Nanobody variants against an Actinomycetes antitoxin: a design review

Target, antitoxin from Actinomycetes: MTTLPLAEARNNLSKIVDEVERTHDAVTITRNGRPSAVVISVDDYESMMETFALLDSPEEQASLARAKEEYERGDVVTGDEMAELMRERARRETET

Starting binder, a nanobody (VHH) with residues numbered sequentially along the chain: EVQLVESGGGLVQAGGSLRLSCVASGIYLEFFLMAWYRQPPGNERDWVATIMFDMTKYADSVKGRFTVSRDNAKNTLYLQMNSLEPEDTATYYCWDHLGDIWGQGTLVTVSS

Predicted structure:
């Protein structure tokens, strides 16, 4: 997580956008030492919104947390691992 | 570096109240989805409550008894727990969604 004053963020905006997309970190922009804005990737914004929408669905919460933990613990999802995740998801959808 | 530190846990009798705190460093809580989870002894970690901006959600088992809130000036997330039941006994964790960062937890024990 990086925090920058507004003037520095302005001077480096293209680099900041590239960095948040690549690293999935966030950049907080301050004005007069106070946090004022955040730059995050669209993917991270969408992930946050999806998680918030799903958190009142108890049956999906354990599945979501488990899948997310496994993905991050593995550091890299191989093509085989991704294909298995997608096949499992398709099976669940056809079984309802 | 982002860190979350929970505090306020302890032993309390059924029907009692506790307020848990989660102090953050390295992030500003007001901008991110934050949540409380709990892990009962020998069980999986369960979702308790979530806050994002001014929106909140609660697990059915705690609705009406627990309230999540935030003090942005202190960069602190709170969980007010009222009408505690023995089933609320667990280690409570603060979680930051974006960073996928957890605190070390604070133990709450509710005796009958």
């Amino acid at each position: 997580m990086t925090t920058l004053p507004l003037a520095e963020a302005r001077n480096n905006l293209s680099k900041i956008v590239d960095e948040v997309e690549r690293t999935h970190d966030a950049v907080t922009i301050t004005r007069n030492g106070r946090p004022s804005a955040v730059v995050i990737s669209v993917d991270d914004y969408e992930s946050m919104m999806e998680t918030f929408a799903l958190l009142d669905s108890p049956e999906e919460q354990a599945s979501l947390a488990r899948a997310k933990e496994e993905y991050e613990r593995g550091d890299v999802v191989t093509g085989d691992e991704m294909a298995e995740l997608m096949r499992e998801r398709a099976r669940r959808e056809t079984e309802t | 570096e982002v860190q979350l530190v929970e505090s306020g846990g302890g032993l309390v009798q059924a029907g009692g109240s506790l307020r848990l705190s989660c102090v953050a460093s390295g992030i500003y809580l007001e901008f991110f989805l934050m949540a409380w989870y709990r892990q009962p002894p020998g069980n999986e970690r369960d979702w308790v409550a979530t806050i994002m901006f001014d929106m909140t959600k609660y697990a059915d088992s705690v609705k009406g008894r627990f309230t999540v809130s935030r003090d942005n000036a202190k960069n602190t997330l709170y969980l007010q727990m009222n009408s505690l039941e023995p089933e609320d006994t667990a280690t409570y964790y603060c979680w930051d969604h974006l960073g996928d960062i957890w605190g070390q937890g604070t133990l709450v024990t509710v005796s009958s």

Every structure and every outcome below comes from computation; nothing here has been measured in a laboratory.

1. Variant L98F is computed to be highly favorable against the starting binder, and it becomes the current lead. Residue 98 sits in CDR3, where the binder's L98 touches only the target's D44. In its place, F98 lies against target residues D25, A26, I40 and D44. A likely reason is size: the larger aromatic ring covers more of the nonpolar surface offered by A26 and I40. The gain comes despite small losses elsewhere, including the H-bond from the binder's H97 to target S47.

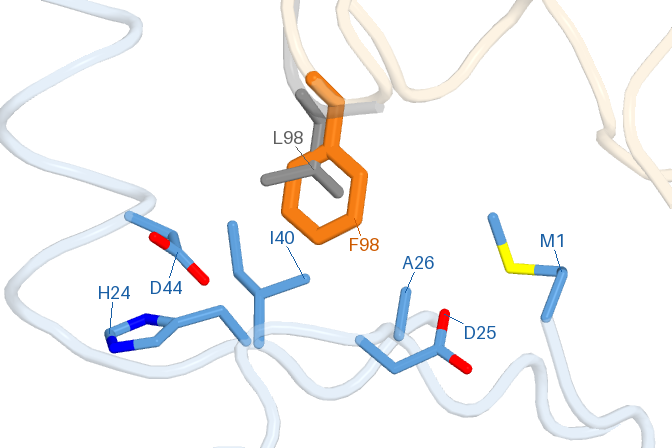
Variant L98F, with the old L98 in gray, the new F98 in orange and target residues M1, H24, D25, A26, I40 and D44 in blue. Each close-up shows one of several predicted models, with close polar atoms joined by dashes; the discussion ignores those that don't recur across predictions.

2. Variant F31L is predicted to be severely damaging, so the lead keeps F31. This CDR1 residue packs against target P35, S36 and V38, part of a strand edge that is largely nonpolar. L31 keeps no lasting contact with the target, and the whole binder shifts in the model. Leucine is also hydrophobic, so greasiness alone does not seem to be enough here; the probable shortfall is the size and flat face of the aromatic ring.

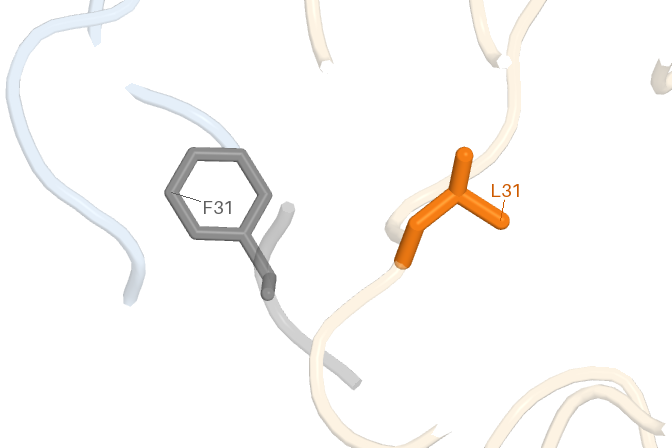
Variant F31L, with the old binder laid onto the new pose and no target residue close enough to be drawn.

3. With variant L33V, the modelled interface deteriorates sharply, and the current lead stands. The binder's L33, in CDR1, reaches the target's helical residues M48, T51 and F52. V33 holds on to M48 alone. Valine is the shorter side chain, which probably explains the lost reach to T51 and F52. The neighboring M52 of the binder also lets go of target M48, and a new contact from the binder's F32 to that same methionine does not make up the difference.

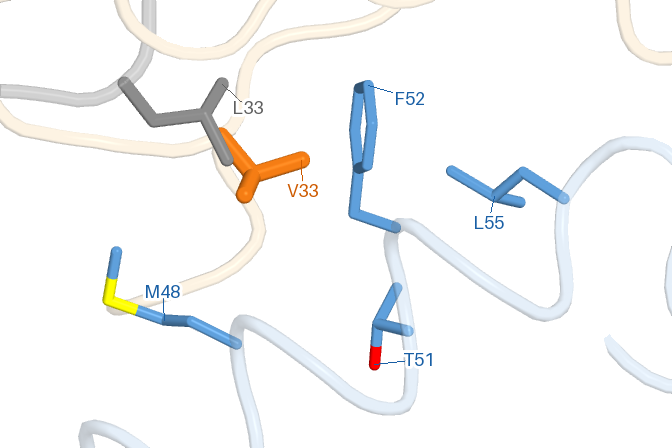
Variant L33V, showing residue 33 beside target residues M48, T51, F52 and L55.

4. Variant E30Q is predicted to be advantageous by a clear margin and replaces the current lead. Residue 30 lies in CDR1 at the rim of the interface, and both the old E30 and the new Q30 make only slight contact with target P35. The edit removes a negative charge while keeping a polar side chain of similar size. Nearby, the binder's F31 gains target A37 and its F53 gains target M48. These changes are modest, and the contacts do not fully explain the improvement.

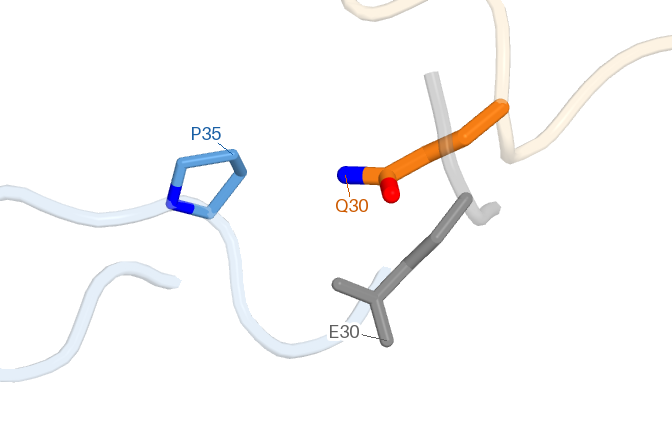
Variant E30Q, showing residue 30 beside target residue P35.

5. Variant H97N is computed to be strongly unfavorable, and the lead is unchanged. In CDR3, the binder's H97 packs on target M48 and T51 and forms an H-bond with T51. Once asparagine takes its place, the model no longer settles on a trustworthy placement of the binder, so no new contacts can be read. Asparagine is polar too, but it is smaller and lacks the aromatic ring, which may leave the helix surface around M48 poorly covered.

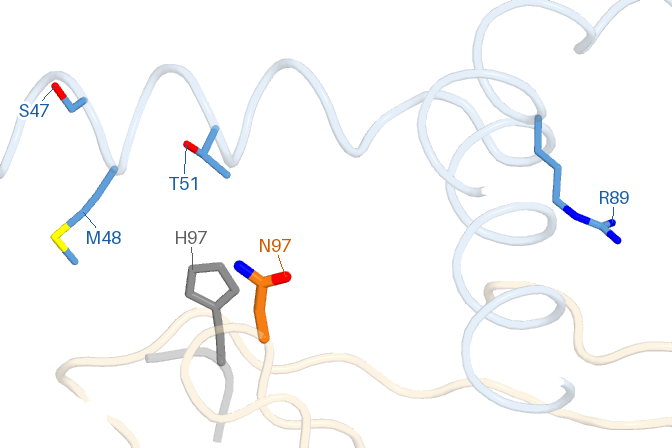
Variant H97N, showing residue 97 beside target residues S47, M48, T51 and R89.

6. Variant M52L + H97N is predicted to be heavily damaging, and neither edit is carried forward. M52, in CDR2, packs on target M48, M49 and F52, while H97 has the CDR3 contacts just described. The model again gives no reliable placement for either new residue. Since H97N alone has a similarly poor outcome, it could account for this one; what M52L contributes cannot be judged from the pair.

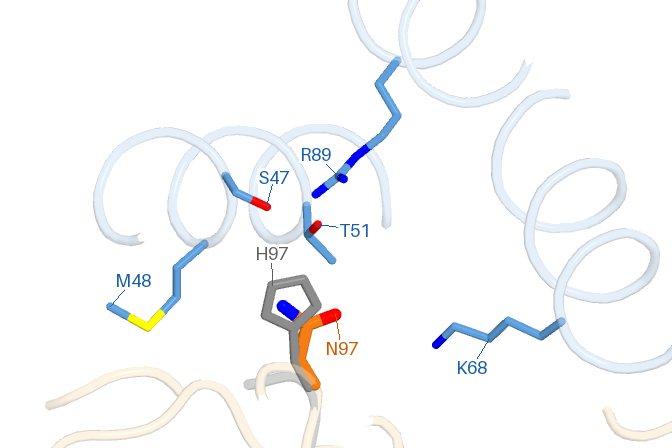
Variant M52L + H97N laid onto the earlier design's pose, showing N97 near target residues S47, M48, T51, K68 and R89.

7. Variant Y28F + K57V brings a large predicted loss, and the current lead remains in place. The binder's Y28, in CDR1, packs on target T28 and P35. Its K57, in CDR2, pairs with the negative charge of target D56, and its side chain also H-bonds to the backbone of F52 and A53. The modelled complex loses its definition with both edits present. Valine carries no charge and cannot replace the salt bridge, a plausible cause, though the two edits are never separated.

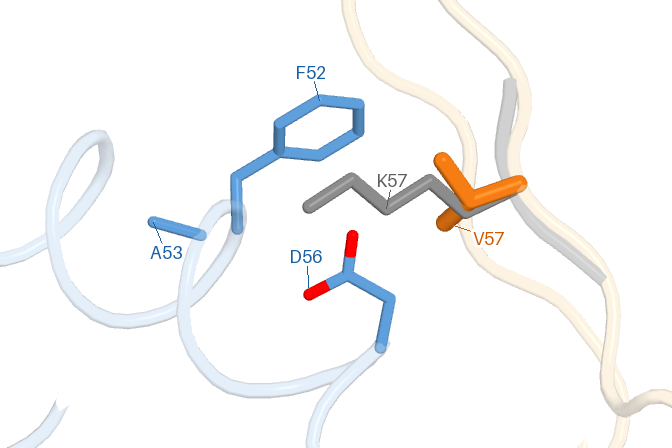
Variant Y28F + K57V laid onto the earlier design's pose, showing V57 near target residues F52, A53 and D56.

8. Variant M52W + W95L is computed to be very unfavorable, so both original residues stay. M52 lies over target M48, M49 and F52, and the binder's W95, in CDR3, packs on target K68 in the current lead. The prediction offers no dependable position for W52 or L95. One edit adds bulk where the other removes it, and the pair does not show which change matters more.

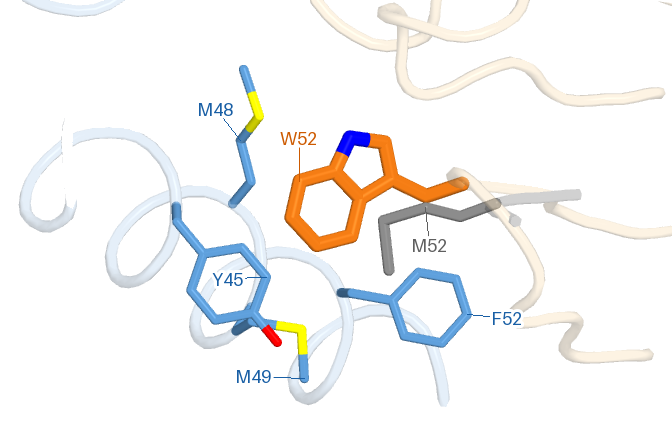
Variant M52W + W95L, showing residue 52 beside target residues Y45, M48, M49 and F52.

9. With variant T50G + M52L, the modelled interface improves clearly, and both CDR2 edits enter the current lead. L52 keeps all three of M52's partners, target M48, M49 and F52, as expected from one hydrophobic side chain replacing another. G50 has no side chain beyond hydrogen, and the former packing of T50 on target F52 and L55 shrinks to a light touch. Around them, the binder's F32 gains target M48, while F53 loses it and L33 loses L55. The contacts do not explain the gain, and it belongs to the pair.

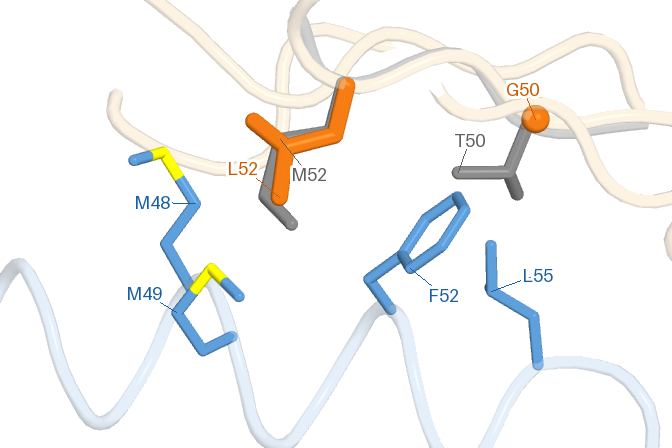
Variant T50G + M52L, showing residues 50 and 52 beside target residues M48, M49, F52 and L55.

10. Variant Y28R + F32K is predicted to be profoundly damaging, and the lead keeps both aromatics. Y28 packs on target T28 and P35; F32 packs on M1, A26 and M48. R28 moves to target M1, K32 finds no stable partner, and the binder shifts. Putting two positive charges among mainly nonpolar neighbors is a reasonable explanation. The binder's F31 also loses P35 and A37, and new contacts from F53, M55 and F98 do not rescue the variant.

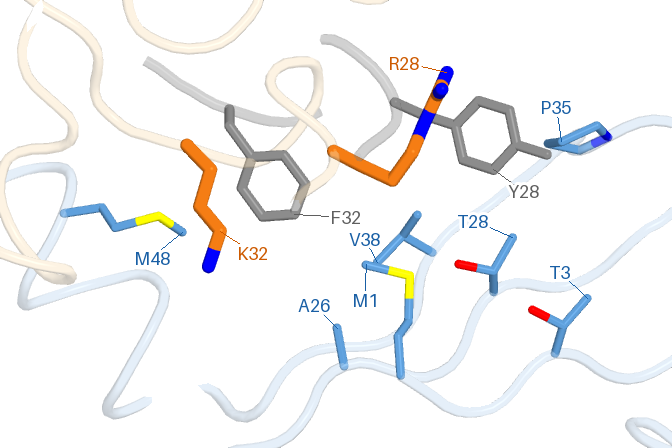
Variant Y28R + F32K, showing residues 28 and 32 beside target residues M1, T3, A26, T28, P35, V38 and M48.

11. Variant L52P is computed to be markedly unfavorable, and L52 is retained. In the current lead this CDR2 leucine packs on target M48, M49 and F52. The model with proline has no pose firm enough to interpret, so the fate of those contacts is unknown. Proline remains nonpolar but is more compact than leucine, and it may fill the space between the two methionines and the phenylalanine less well.

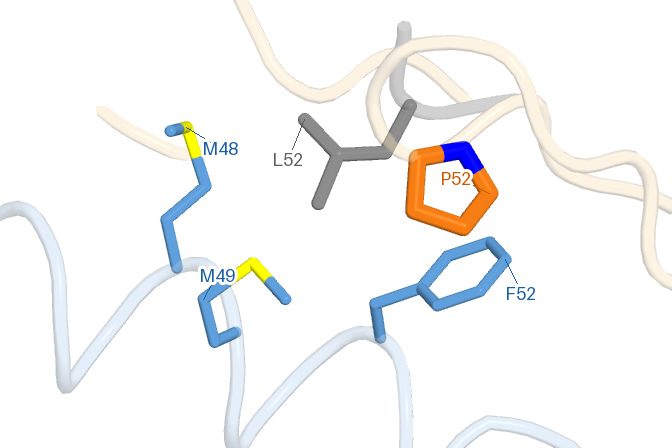
Variant L52P laid onto the earlier design's pose, showing P52 near target residues M48, M49 and F52.

12. With variant F31L + L52Y, the modelled interface deteriorates greatly, and neither edit is kept. Y52 looks productive by itself: it keeps target M48, M49 and F52, adds packing on Y45, and its side chain H-bonds to the backbone of Y45. L31, however, loses F31's contacts with P35, A37 and V38. The earlier F31L variant, tested on a previous lead, fares just as badly, so this edit probably weighs heavily here. Whether L52Y helps or harms remains open.

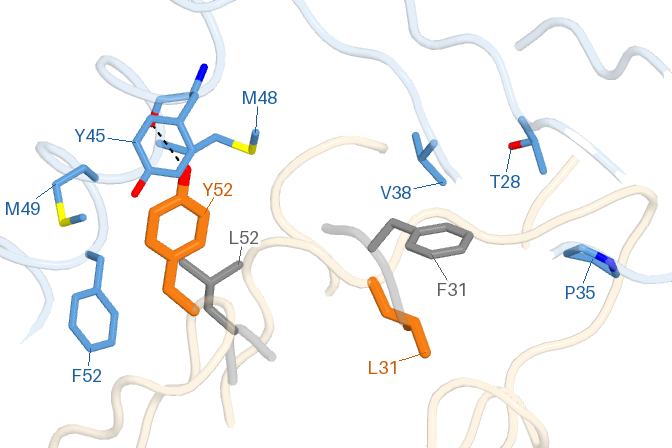
Variant F31L + L52Y, showing residues 31 and 52 beside target residues T28, P35, V38, Y45, M48, M49 and F52.

13. Variant F31Y + F32M is predicted to be very damaging, leaving the current lead as it was. Y31 stays aromatic yet holds no steady contact with the target, and M32 only grazes A26, V38 and M48. The hydroxyl that tyrosine adds is polar, which may suit the nonpolar patch at P35, A37 and V38 poorly. New contacts appear elsewhere, including an H-bond from the binder's H97 to target S47, but they do not compensate. The shares of the two edits cannot be separated.

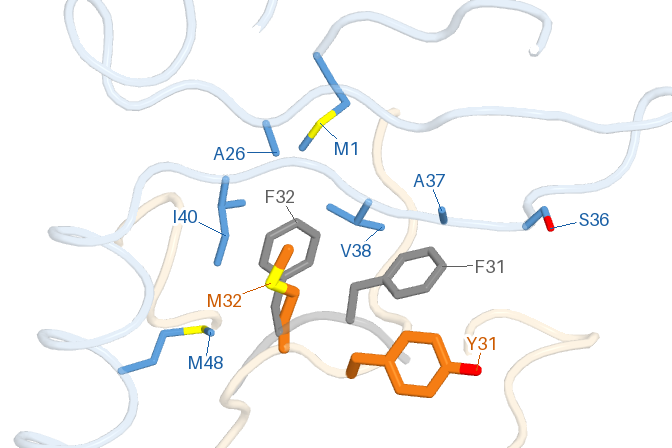
Variant F31Y + F32M, showing residues 31 and 32 beside target residues M1, A26, S36, A37, V38, I40 and M48.

14. Variant F32S is computed to be unfavorable, a plain loss rather than a severe one, and F32 stays. The phenylalanine in the lead packs on target M1, A26 and M48; S32 makes only faint contact with M48. Serine is small and polar, so it probably leaves this nonpolar pocket underfilled. The binder's K57 also stops packing on target D56, while M55 gains M49.

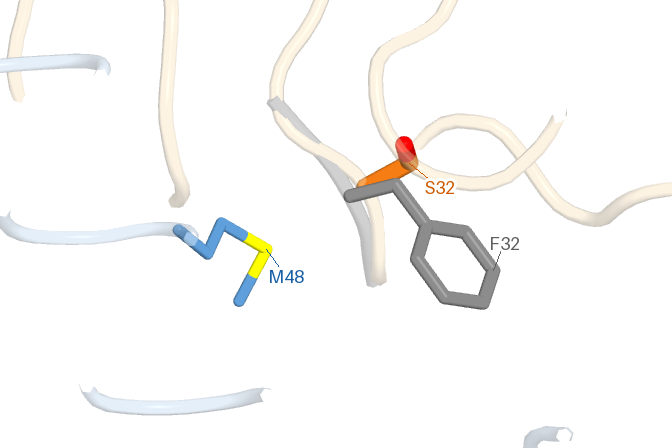
Variant F32S, with the old binder laid onto the new pose and residue 32 beside target residue M48.

15. Variant I51L is predicted to be tolerated, with essentially no change, and the current lead is kept as it is. Residue 51 belongs to CDR2 but only skims target F52, whether it is isoleucine or leucine. The two side chains match in size and hydrophobicity, which fits the neutral result. A new contact between the binder's M55 and target M49 brings no visible benefit.

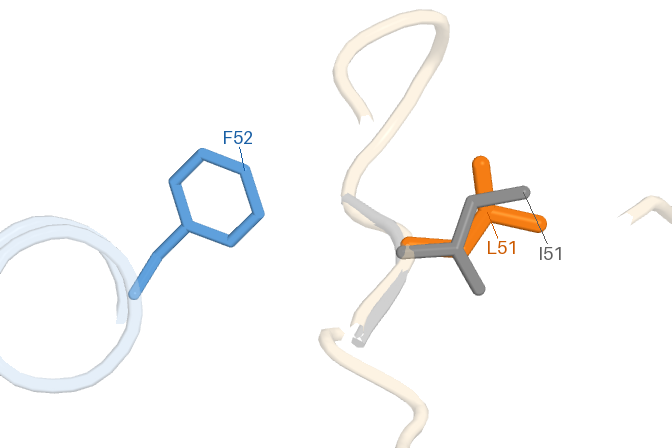
Variant I51L, showing residue 51 beside target residue F52.

16. Variant H97I + F98L is computed to be deeply unfavorable, and the lead holds on to both CDR3 residues. I97 still packs on target T51 but loses S47, M48 and the H-bond to T51. L98 gives up D25, A26, I40 and D44 and turns to S47 and M48 instead. Isoleucine cannot form a side-chain H-bond, and leucine is smaller than phenylalanine; either change could contribute. The binder's W95 also loses target T51.

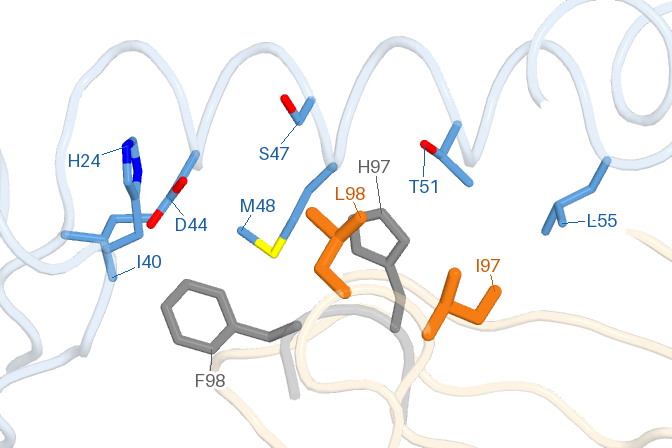
Variant H97I + F98L, showing residues 97 and 98 beside target residues H24, I40, D44, S47, M48, T51 and L55.

17. With variant G26L, the modelled interface deteriorates plainly, and G26 remains. This glycine, at the start of CDR1, makes slight contact with target M1, and L26 makes no lasting contact at all. The binder's F31 loses target P35, while F53 gains Y45 and M55 gains M49. The added bulk of leucine may disturb the loop that carries F31, though the contacts cannot confirm it.

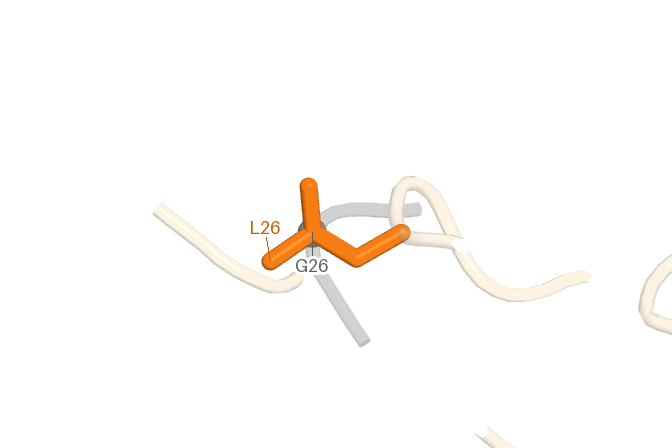
Variant G26L, with the old binder laid onto the new pose and no target residue close enough to be drawn.

The overall best design carries E30Q, T50G, M52L and L98F, and is predicted to be far better than the starting binder, with a confidently modelled interface.

Final binder: EVQLVESGGGLVQAGGSLRLSCVASGIYLQFFLMAWYRQPPGNERDWVAGILFDMTKYADSVKGRFTVSRDNAKNTLYLQMNSLEPEDTATYYCWDHFGDIWGQGTLVTVSS

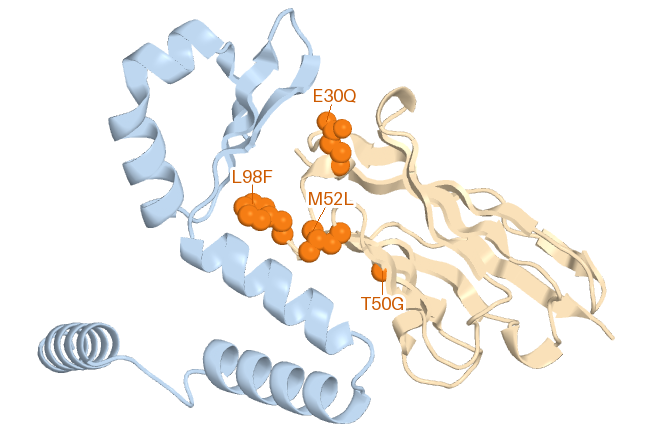
The whole final complex, with the target in pale blue, the binder in pale orange and the side chains that differ from the start as orange spheres.

What this target wants from a binder

The predictions favor a broad nonpolar surface with a few well-placed polar contacts. In CDR1, position 31 calls for phenylalanine against target P35, A37 and V38: leucine fails alone, and tyrosine fails in a pair. Position 32 also favors phenylalanine, near M1, A26 and M48; serine is worse alone, while lysine and methionine appear only in losing pairs. Position 33 needs the reach of leucine, since valine falls short of T51 and F52.

In CDR2, position 52 suits a flexible hydrophobic side chain over M48, M49 and F52. Leucine serves well alongside glycine at 50, and proline is best avoided; tryptophan and tyrosine remain unresolved because each came with another edit. K57 is worth keeping for its charge pairing with D56, although its loss was tested only together with Y28F.

In CDR3, position 98 favors phenylalanine, which spans D25, A26, I40 and D44. Histidine at 97 combines packing on the helix with an H-bond to T51; asparagine is a poor substitute, and isoleucine looks poor in a pair.

At the margins, the predictions favor glutamine over glutamate at 30 and glycine over leucine at 26, and they are indifferent between isoleucine and leucine at 51. Extra contacts from F53 or M55 are weak evidence of progress, since they often appear in variants that lose the aromatic or CDR3 anchors.